# Reading an Antibody's Interface with a Glutaredoxin

Our starting design is an antibody Fv, with chains VH and VL, set against a glutaredoxin from Chloroflexota.

Target: MPAVSTPLPELILYARPGCHLCDEARGAIELVLADRRRRGLSVPTVVERDIEADPELHRRFLERIPVVELGTARLELATSVARLRRLLADVLDDVDAPAPV

Starting design: VH: DVQLQESGPSLVKPSQTLSLTCSVTGDSSRVFSVSWIRKFPGNRLEYMGYVAGKRRTYYNPSLKSRISITRDTSKNQYYLDLNSVTTEDTATYYCANIDMVYWGQGTLVTVSA VL: DIVLTQSPATLSVTPGNSVSLSCRASQSVEFDLHWYQQKSHESPRLLIKYSFPSQSGIPSRFRGRGRGTRFRLSINSVETEDFGMYFCQQDDDDPQTFGGGTKLEIK

Predicted starting complex, target first:
């Protein structure tokens, strides 16, 4: 069977207006993406979803926002630059590291 | 759901390589990354490392260059190799998905002459 | 490495009473602090991920709080199935680390 390359997943931020932690997450995401651009690493498109617009999202995420999804990975209360940097590296950076001997 | 299970020898001699396999079954298409964790006698847990994505690895510096974590995507298996073991490597070894929501049963490995 | 210090080391409680377990991080982990329960001869069970949201199927008597360096796990009205070890764990920065654990035992 021929292989099909997988497109770069979107970075989805679940948030709501007036959420202070969500503002922190937007800032942390921008820092991480800017650094990846400077380093020539892949940079996903960011899509923000307002949980107020969907009752199911509201029910699932109200106490958990800001939530970041990338592919199948998810962070909740995603305010840490360090943690977001690792999330993107783990999902997007398909690098062979030499095995230790 | 997802099931993980560790397999390998329960007894390893000092200076040998400890080799374990983590087999992933069930909804295994949702497991892209596996972590290895060990629990020493006395209830101390140590995070050993992970393999994520296709080939990205991380190894705890406490294990220095003794550790290797690899995967075989065609078999949904993940491997832990720990070189040059001593009796201080006696522990229960667990594999888990990277979020550590799904854990294997654990396998006790004893390092003894 | 980020050191997680759990206290107390052992907590004796009569079923029906409530308890609070402490985890202190040597530097900020934001909300990336998680709680596990481990009973004898079982694998760890994730109770709370990201400081306070409970995992699906976890009884509501388990509640987490904290941000940064100071975290607590509360168990309201302890039941006999709650006895065992409790660990905090951080994955904010590498290496991921665990606390030394709190043993919850019957008084």
């Amino acid at each position: 069977m021929p292989a099909v390359s997988t497109p770069l997943p979107e970075l989805i931020l679940y948030a709501r207006p007036g959420c202070h932690l969500c503002d922190e997450a937007r800032g942390a995401i921008e820092l991480v993406l800017a650094d990846r651009r400077r380093r020539g690493l892949s940079v996903p498109t960011v899509v923000e979803r307002d949980i107020e617009a969907d009752p199911e999202l509201h029910r699932r995420f109200l106490e958990r926002i800001p939530v970041v999804e990338l592919g199948t990975a998810r962070l909740e209360l995603a305010t840490s630059v360090a943690r977001l940097r690792r999330l993107l590296a783990d999902v997007l950076d398909d690098v062979d590291a030499p095995a230790p001997v | 759901d997802v099931q993980l299970q560790e397999s390998g020898p329960s007894l390893v001699k000092p200076s040998q390589t400890l080799s374990l396999t983590c087999s992933v079954t069930g909804d295994s298409s949702r497991v892209f990354s596996v972590s290895w964790i060990r629990k020493f006698p006395g209830n101390r847990l140590e995070y050993m490392g992970y393999v994520a994505g296709k080939r990205r690895t991380y190894y705890n510096p406490s294990l220095k260059s003794r550790i290797s974590i690899t995967r075989d995507t065609s078999k949904n298996q993940y491997y832990l190799d720990l070189n040059s073991v001593t009796t201080e490597d006696t522990a229960t070894y667990y594999c888990a998905n990277i979020d550590m929501v799904y854990w294997g049963q654990g396998t006790l490995v004893t390092v003894s002459a | 490495d980020i050191v997680l210090t759990q206290s107390p080391a052992t907590l004796s409680v009569t079923p029906g009473n409530s308890v609070s377990l402490s985890c202190r991080a040597s530097q900020s982990v934001e909300f990336d602090l998680h709680w596990y329960q481990q009973k004898s001869h079982e694998s760890p069970r994730l109770l709370i991920k990201y400081s306070f949201p409970s995992q699906s199927g976890i009884p509501s008597r388990f509640r987490g709080r904290g941000r940064g360096t100071r975290f607590r796990l509360s168990i309201n009205s302890v039941e006999t199935e709650d006895f065992g070890m409790y660990f905090c764990q951080q994955d904010d920065d590498d290496p991921q680390t665990f606390g030394g654990g709190t043993k919850l035992e019957i008084k």

All structures and effects here come from computer prediction, and none is measured. Numbering runs sequentially along each chain. Binder residues carry VH or VL; unprefixed residues are the target's.

In CDR-L2, VL Tyr50 lies along the strand at Arg74 to Glu76, while VL Phe52 and VL Pro53 cover Leu77. In CDR-L3, VL Asp91 and VL Asp94 form salt bridges with Arg83 and Arg86 on a helix. Further along, CDR-H2 meets Asp90 and Asp94.

Each trial modifies the reference, the best design so far. Swaps carry forward only when their variant becomes the reference.

## Trial 1

True or false: with VL D32Y and VL D94Q, the binder no longer binds as well as the reference. False; predicted binding is about the same.

VL Asp32 rests against Arg83. Tyrosine also reaches Leu75 and Ser80 and hydrogen-bonds to the backbone of Glu76 and Leu77. However, VL Gln94 gives up the Arg86 salt bridge, and CDR-L2 loses contacts. Gains and losses may cancel, and the reference stands.

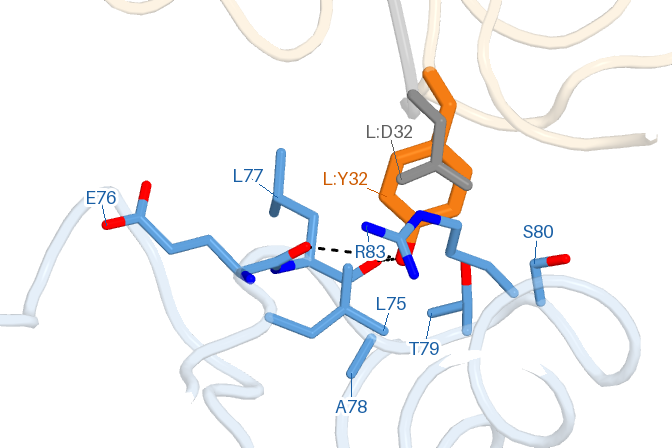
VL D32Y near Leu75, Ser80 and Arg83, with the old side chain gray, the new one orange and target residues blue. These views use one predicted model apiece and draw its polar contacts as dashes; the discussion ignores those that don't recur across predictions.

## Trial 2

A basic question: what do VL E30Q and VL Y50E do to affinity? They reduce it sharply in the prediction.

The variant cannot be placed reliably. VL Glu30, in CDR-L1, had hydrogen-bonded to Thr79 despite sitting near the like-charged Glu24. Replacing VL Tyr50 removes a ring from Leu75 and would bring an acid toward Glu76. Either swap could be responsible.

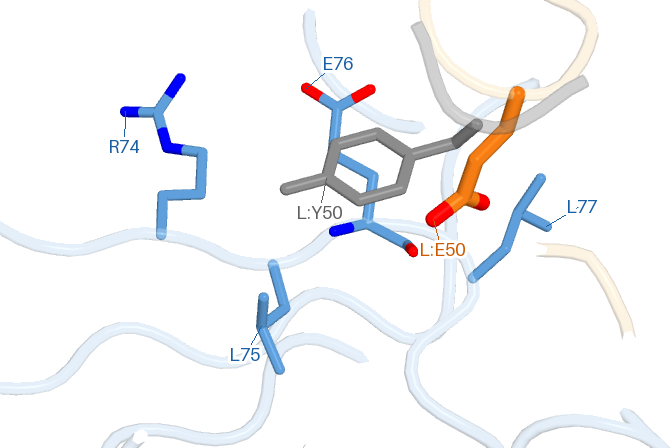
VL Y50E overlaid on the reference pose, beside Arg74 to Leu77.

## Trial 3

Does the variant with VH T57F and VL D32E hold on more tightly? Seemingly not; its modelled grip loosens greatly.

No dependable pose emerges. VH Thr57, in CDR-H2, had no steady contact to lose. Glutamate keeps the charge of VL Asp32 beside Arg83 but adds length, so charge alone seems a poor guide to this pair.

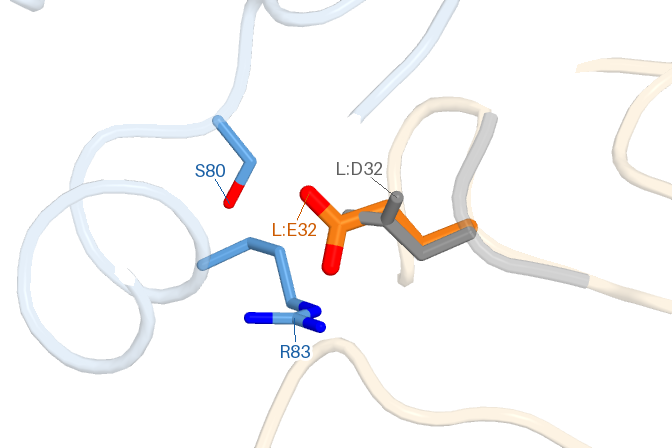
VL D32E overlaid on the reference pose, near Ser80 and Arg83.

## Trial 4

Would VL Y50D with VL F52L make a stronger or a weaker candidate? Far weaker, the prediction says.

VL Asp50 only grazes Glu76 and Leu77, losing the tyrosine's hydrogen bond to the Arg74 backbone. VL Leu52 still meets Leu77 and adds Arg64 and Glu76, but VL Pro53 and VL Ser54 lose their hold. A short acid probably suits this partly greasy, partly acidic strand poorly.

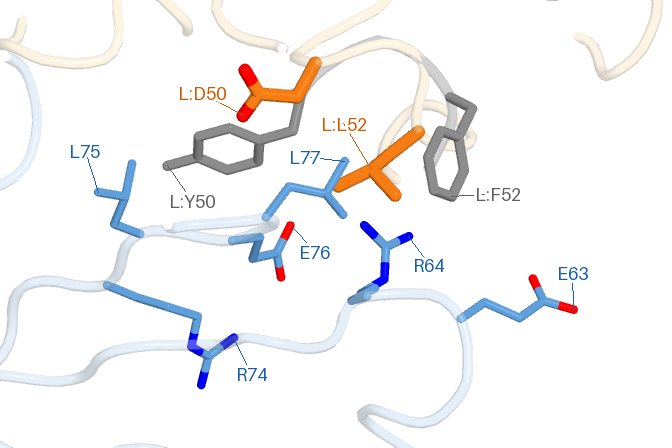
VL Y50D and VL F52L with Arg64, Leu75, Glu76 and Leu77.

## Trial 5

In which direction do VH R55L and VH R56K push binding? Steeply downward, as computed.

VH Arg55 only brushed Asp94 to Asp96, but VH Arg56 lay against Ala89 and formed a salt bridge with Asp90. Leucine removes a positive charge near an acidic loop, and lysine lacks arginine's broad hydrogen-bonding tip. Both could matter, though the pose is too uncertain to tell.

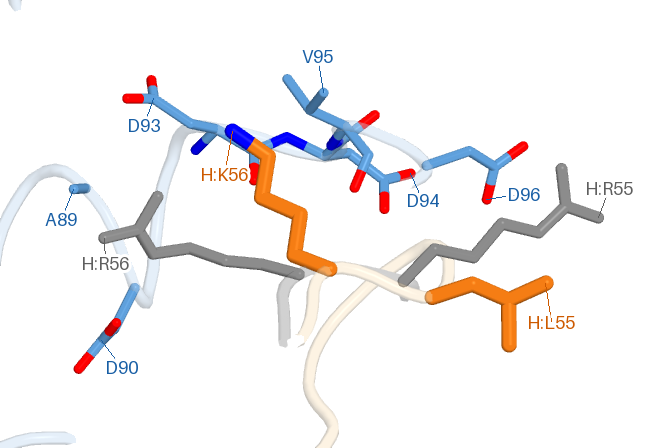
VH R55L and VH R56K overlaid on the reference pose, near Ala89, Asp90 and Asp94.

## Trial 6

Would VH G53S with VL Y50F compromise the binder's hold? Yes, severely, according to the prediction.

These small changes leave no trustworthy pose. Phenylalanine lacks the hydroxyl with which VL Tyr50 can bond to the Arg74 backbone. VH Gly53 scarcely meets Asp94, but glycine may allow a CDR-H2 turn that serine strains.

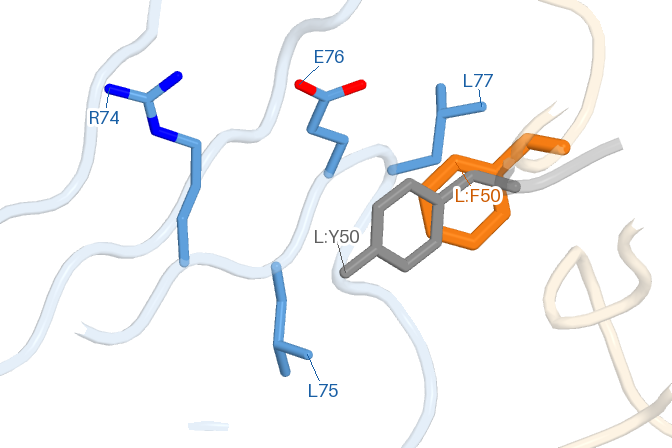
VL Y50F overlaid on the reference pose, beside Arg74 to Leu77.

## Trial 7

True or false: VH V34W with VL E30Q binds less well than the reference. True; it is predicted to bind far less well.

Again the placement is uncertain. VH Val34, in CDR-H1, had no steady target contact, though tryptophan might crowd the domain itself. Removing the charge of VL Glu30 near Glu24 has now accompanied two large drops, but never as a lone swap.

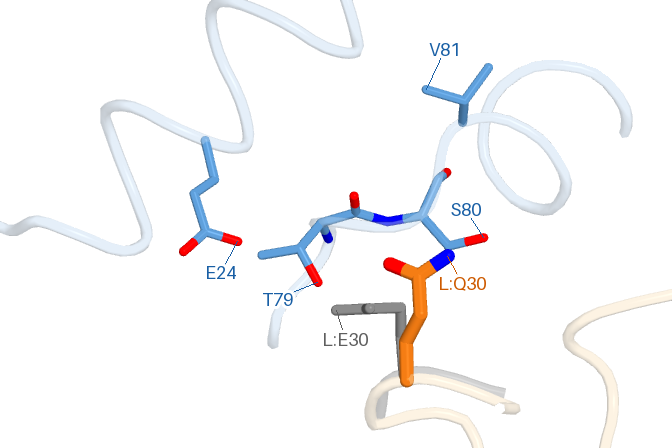
VL E30Q overlaid on the reference pose, near Glu24, Thr79 and Ser80.

## Trial 8

What happens to affinity with VH Y50F and VL D91E? Predicted affinity falls a long way.

VH Tyr50 had hydrogen-bonded to Asp90, which phenylalanine's side chain cannot do. VL Asp91 had engaged Arg83 and Arg86, and a longer acid may misalign that arrangement. With no settled pose, both explanations remain inferences.

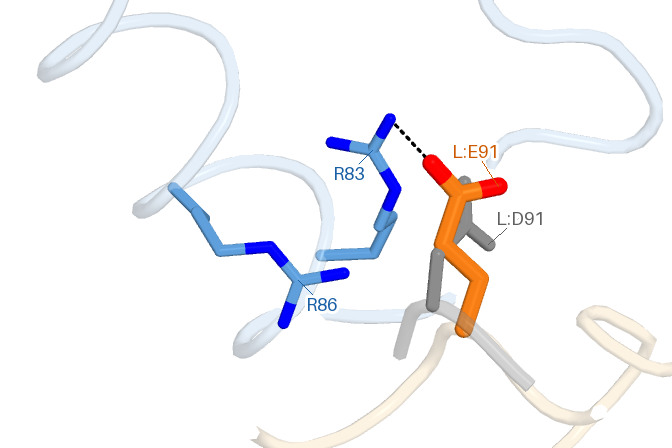
VL D91E with Arg83 and Arg86.

## Trial 9

Do VH R55E and VL P53L tighten the grip? Seemingly not; the computed grip is much looser.

VH Glu55 skims Val95 and brings negative charge toward an acidic loop. VL Leu53 keeps proline's contact with Arg64 but leaves Leu77. VH Phe32 gains Val91, yet VH Lys54 loses its backbone hydrogen bond with Asp94, and VL Glu30 leaves Thr79 and Ser80.

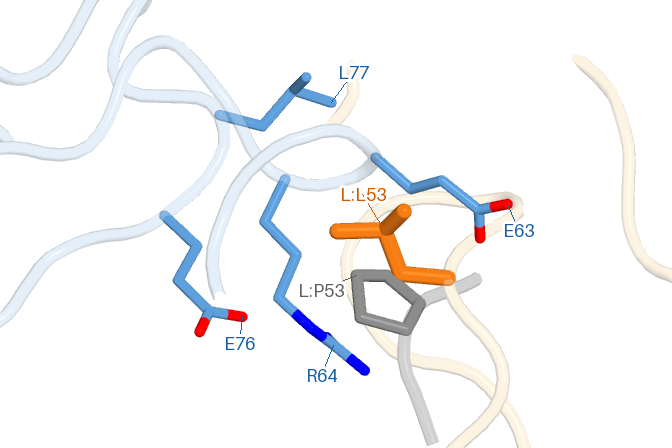
VL P53L with Arg64, Glu76 and Leu77.

## Trial 10

Is the variant with VH F32R and VL P53Y a stronger or a weaker candidate? Much weaker, by prediction.

It finds no convincing position. VH Phe32 had only grazed Thr72, whereas VL Pro53 sat against Arg64 and Leu77. Both larger replacements for that proline accompany drops, so its compact, rigid ring may help shape CDR-L2.

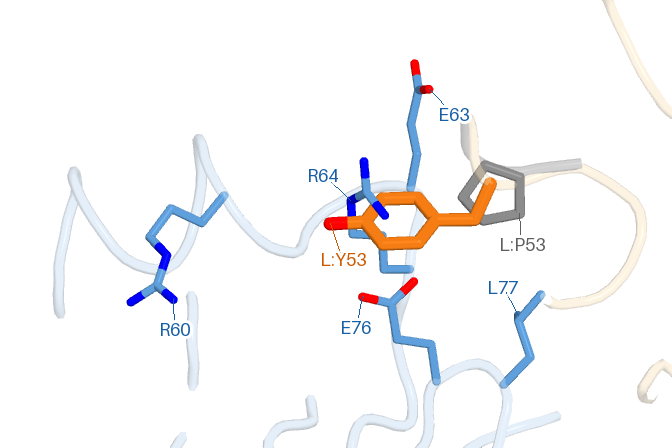
VL P53Y overlaid on the reference pose, near Arg64 and Leu77.

## Trial 11

Which way do VL D32N and VL Y50H move binding? Upward in the prediction, and this variant becomes the reference.

VL Asn32 keeps aspartate's size and its contact with Arg83, without the charge. VL His50 hydrogen-bonds to the backbone of Glu76 instead of Arg74 and rests against Leu77, so a polar ring still serves the strand. VL Asp93 gains Ala82, while VL Pro53 and VL Ser54 lose contacts. Neither swap can claim the gain alone.

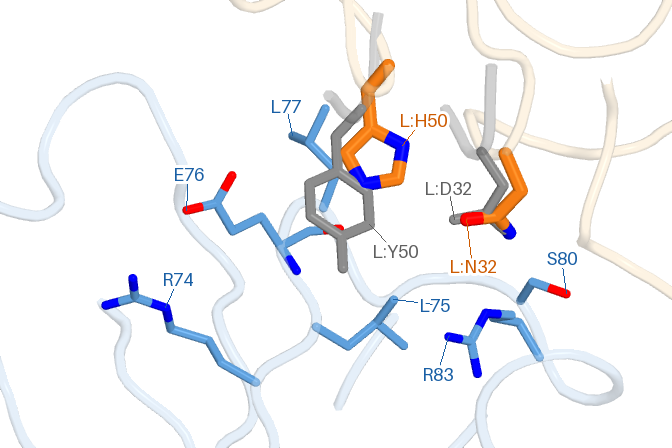
VL Y50H and VL D32N with Arg74 to Leu77, Ser80 and Arg83.

## Trial 12

Would VL N32Y with VL H50K weaken the hold? Yes, the predicted hold suffers badly.

VL Tyr32 again extends beyond Arg83 to Leu75, Ser80 and the Leu77 backbone. VL Lys50 touches Glu76 and Leu77 but loses histidine's backbone hydrogen bond, and VL Asp91 loses a salt bridge to Arg86. Since VL Tyr32 was tolerated earlier, suspicion leans toward the lysine, although the backgrounds differ.

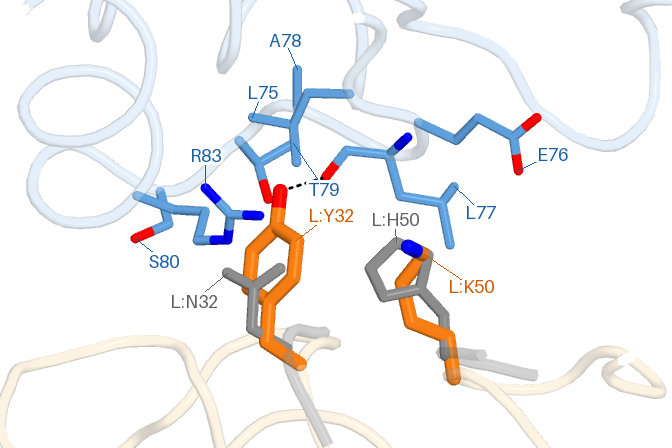
VL N32Y and VL H50K with Leu75, Glu76, Leu77 and Arg83.

## Trial 13

True or false: with VH T57N and VL F52N, the binder falls short of the reference. True, by a wide predicted margin.

VL Phe52 had covered Glu63, Arg64 and Leu77; the small, polar asparagine holds none steadily. VH position 57 has no steady contact before or after. The pose shifts, and VH Tyr50 leaves Asp90 for Arg86. Losing the hydrophobic cover on Leu77 is a plausible cause.

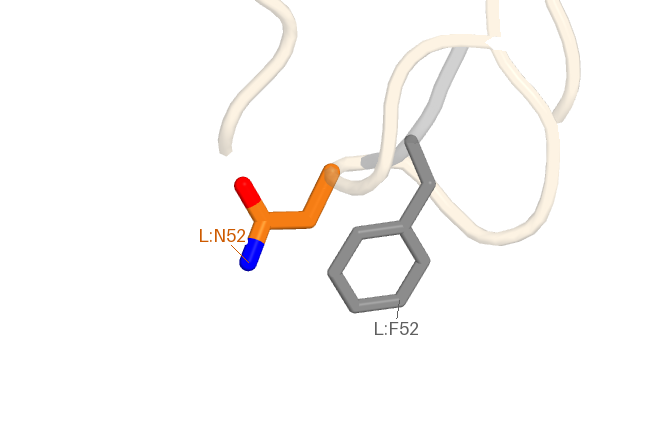
VL F52N with the old binder laid onto the new pose, where no target residue is close enough to draw.

## Trial 14

What do VH Y50H and VL D92Q do to affinity? They lower the predicted affinity.

VH His50 preserves the hydrogen bond to Asp90, and VL Gln92 preserves the one to Ser80, so their own contacts do not explain the decline. Elsewhere, VH Phe32 gains Ala73 and Val91, but the links from VH Lys54 to Asp94 and from VL Asp91 to Arg86 are diminished.

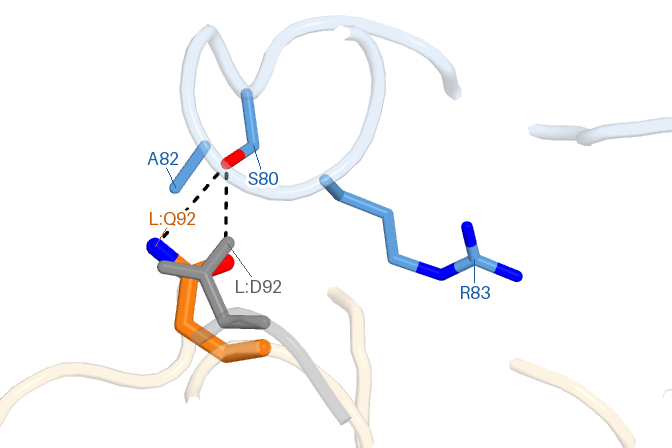
VL D92Q with Ser80, Ala82 and Arg83.

## Trial 15

Does the variant with VH I98L and VL D92I cling more tightly? Apparently not; its modelled grip is far weaker.

The pose is unresolved. VH Ile98, in CDR-H3, had only slight contact with Asp90. VL Asp92 had hydrogen-bonded to Ser80, which isoleucine's side chain cannot do, perhaps making that the costlier swap.

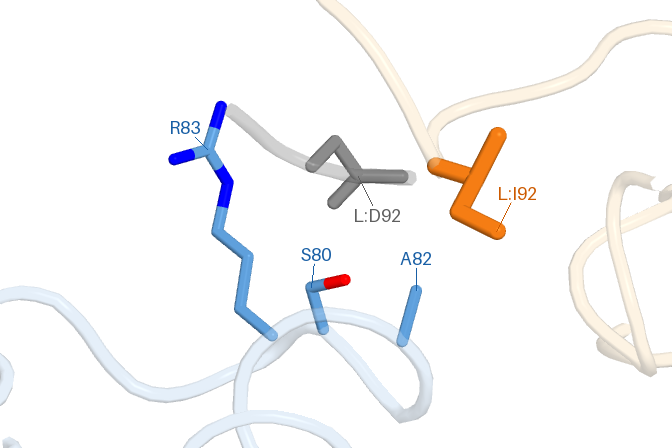
VL D92I with Ser80, Ala82 and Arg83.

## Trial 16

Would VH R56L with VL D94F be a stronger or a weaker candidate? Far weaker, as modelled.

No reliable arrangement appears. VH Arg56 had paired with Asp90, and VL Asp94 with Arg86. Hydrophobic replacements cannot form those salt bridges and probably suit such a charged helix face poorly.

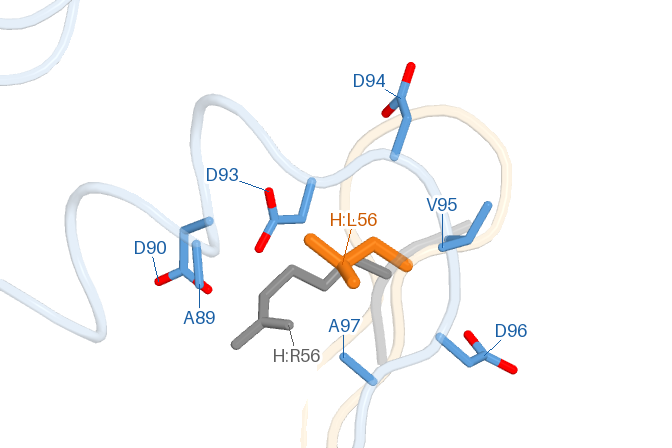
VH R56L overlaid on the reference pose, near Ala89, Asp90 and Asp94.

## Trial 17

Where do VH K54Y and VL D92Y send binding? Sharply downward in the prediction.

VH Lys54 had lain against Asp94 with a backbone hydrogen bond, and VL Asp92 had bonded to Ser80. Tyrosines can hydrogen-bond too, but they add bulk and erase charge, which may be why no clear pose survives.

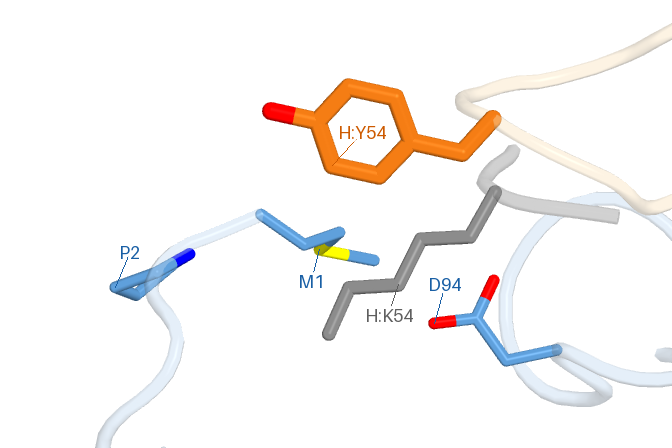
VH K54Y overlaid on the reference pose, near Met1, Pro2 and Asp94.

## Trial 18

Would VH I98K with VL H50Y compromise the hold? Unlikely; the predicted hold tightens, giving a new reference.

Where isoleucine only grazed Asp90, VH Lys98 forms a salt bridge, despite the like charges of Arg83 and Arg86 nearby. VL Tyr50 recovers its contacts with Leu75, Glu76 and the Arg74 backbone. VL Asp91 loses its Arg86 salt bridge, and VL Asp93 leaves Ala82. The new charge pair plausibly helps, but the swaps are not separated.

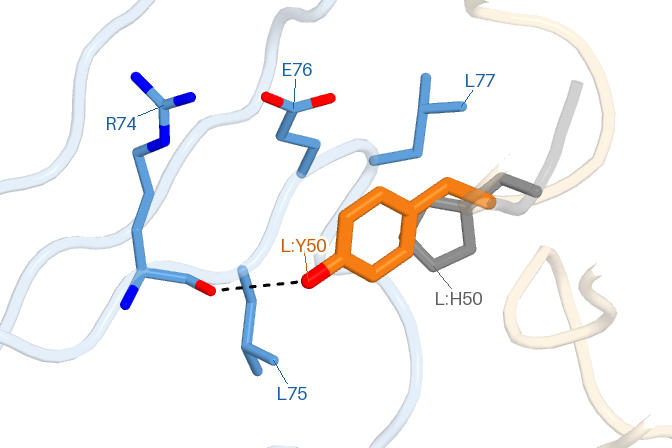
VL H50Y with Arg74, Leu75, Glu76 and Leu77.

## What the target wants

The best design overall is that of trial 18, which differs from the start by VH I98K and VL D32N. Its interface is confidently modelled, and its predicted binding is far better than the start's.

Final design: VH: DVQLQESGPSLVKPSQTLSLTCSVTGDSSRVFSVSWIRKFPGNRLEYMGYVAGKRRTYYNPSLKSRISITRDTSKNQYYLDLNSVTTEDTATYYCANKDMVYWGQGTLVTVSA VL: DIVLTQSPATLSVTPGNSVSLSCRASQSVEFNLHWYQQKSHESPRLLIKYSFPSQSGIPSRFRGRGRGTRFRLSINSVETEDFGMYFCQQDDDDPQTFGGGTKLEIK

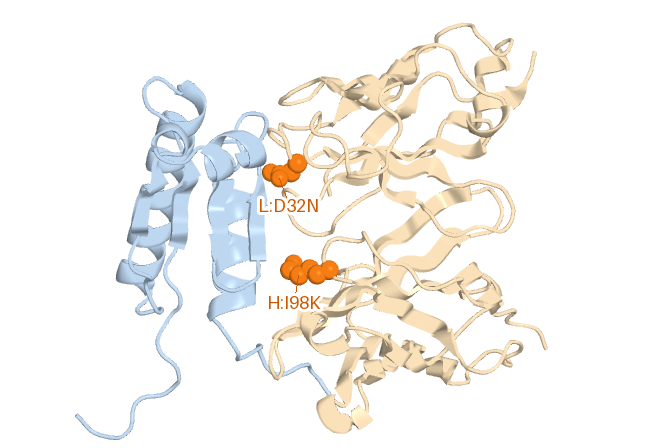
The final complex, with the target pale blue, the binder pale orange and side chains that differ from the start as orange spheres.

Because swaps came in pairs, each preference is an inference. Around Asp90, the predictions favor positive side chains at VH 56 and VH 98, plus a hydrogen bond from VH Tyr50. Facing Ser80, Arg83 and Arg86, they favor short acids at VL 91, 92 and 94, with neutral asparagine fitting at VL 32.

Along the strand, they favor a hydrogen-bonding ring, tyrosine or histidine, at VL 50. VL Phe31, VL Phe52 and VL Pro53 give Leu77 hydrophobic cover, while VL Glu30 bonds to Thr79.

The predictions discourage charged side chains at VL 50, bulk at VL 53, removing the positive charges of CDR-H2, and hydrophobic replacements for the CDR-L3 acids. Even conservative swaps call for caution wherever they remove a hydroxyl or change a side chain's reach.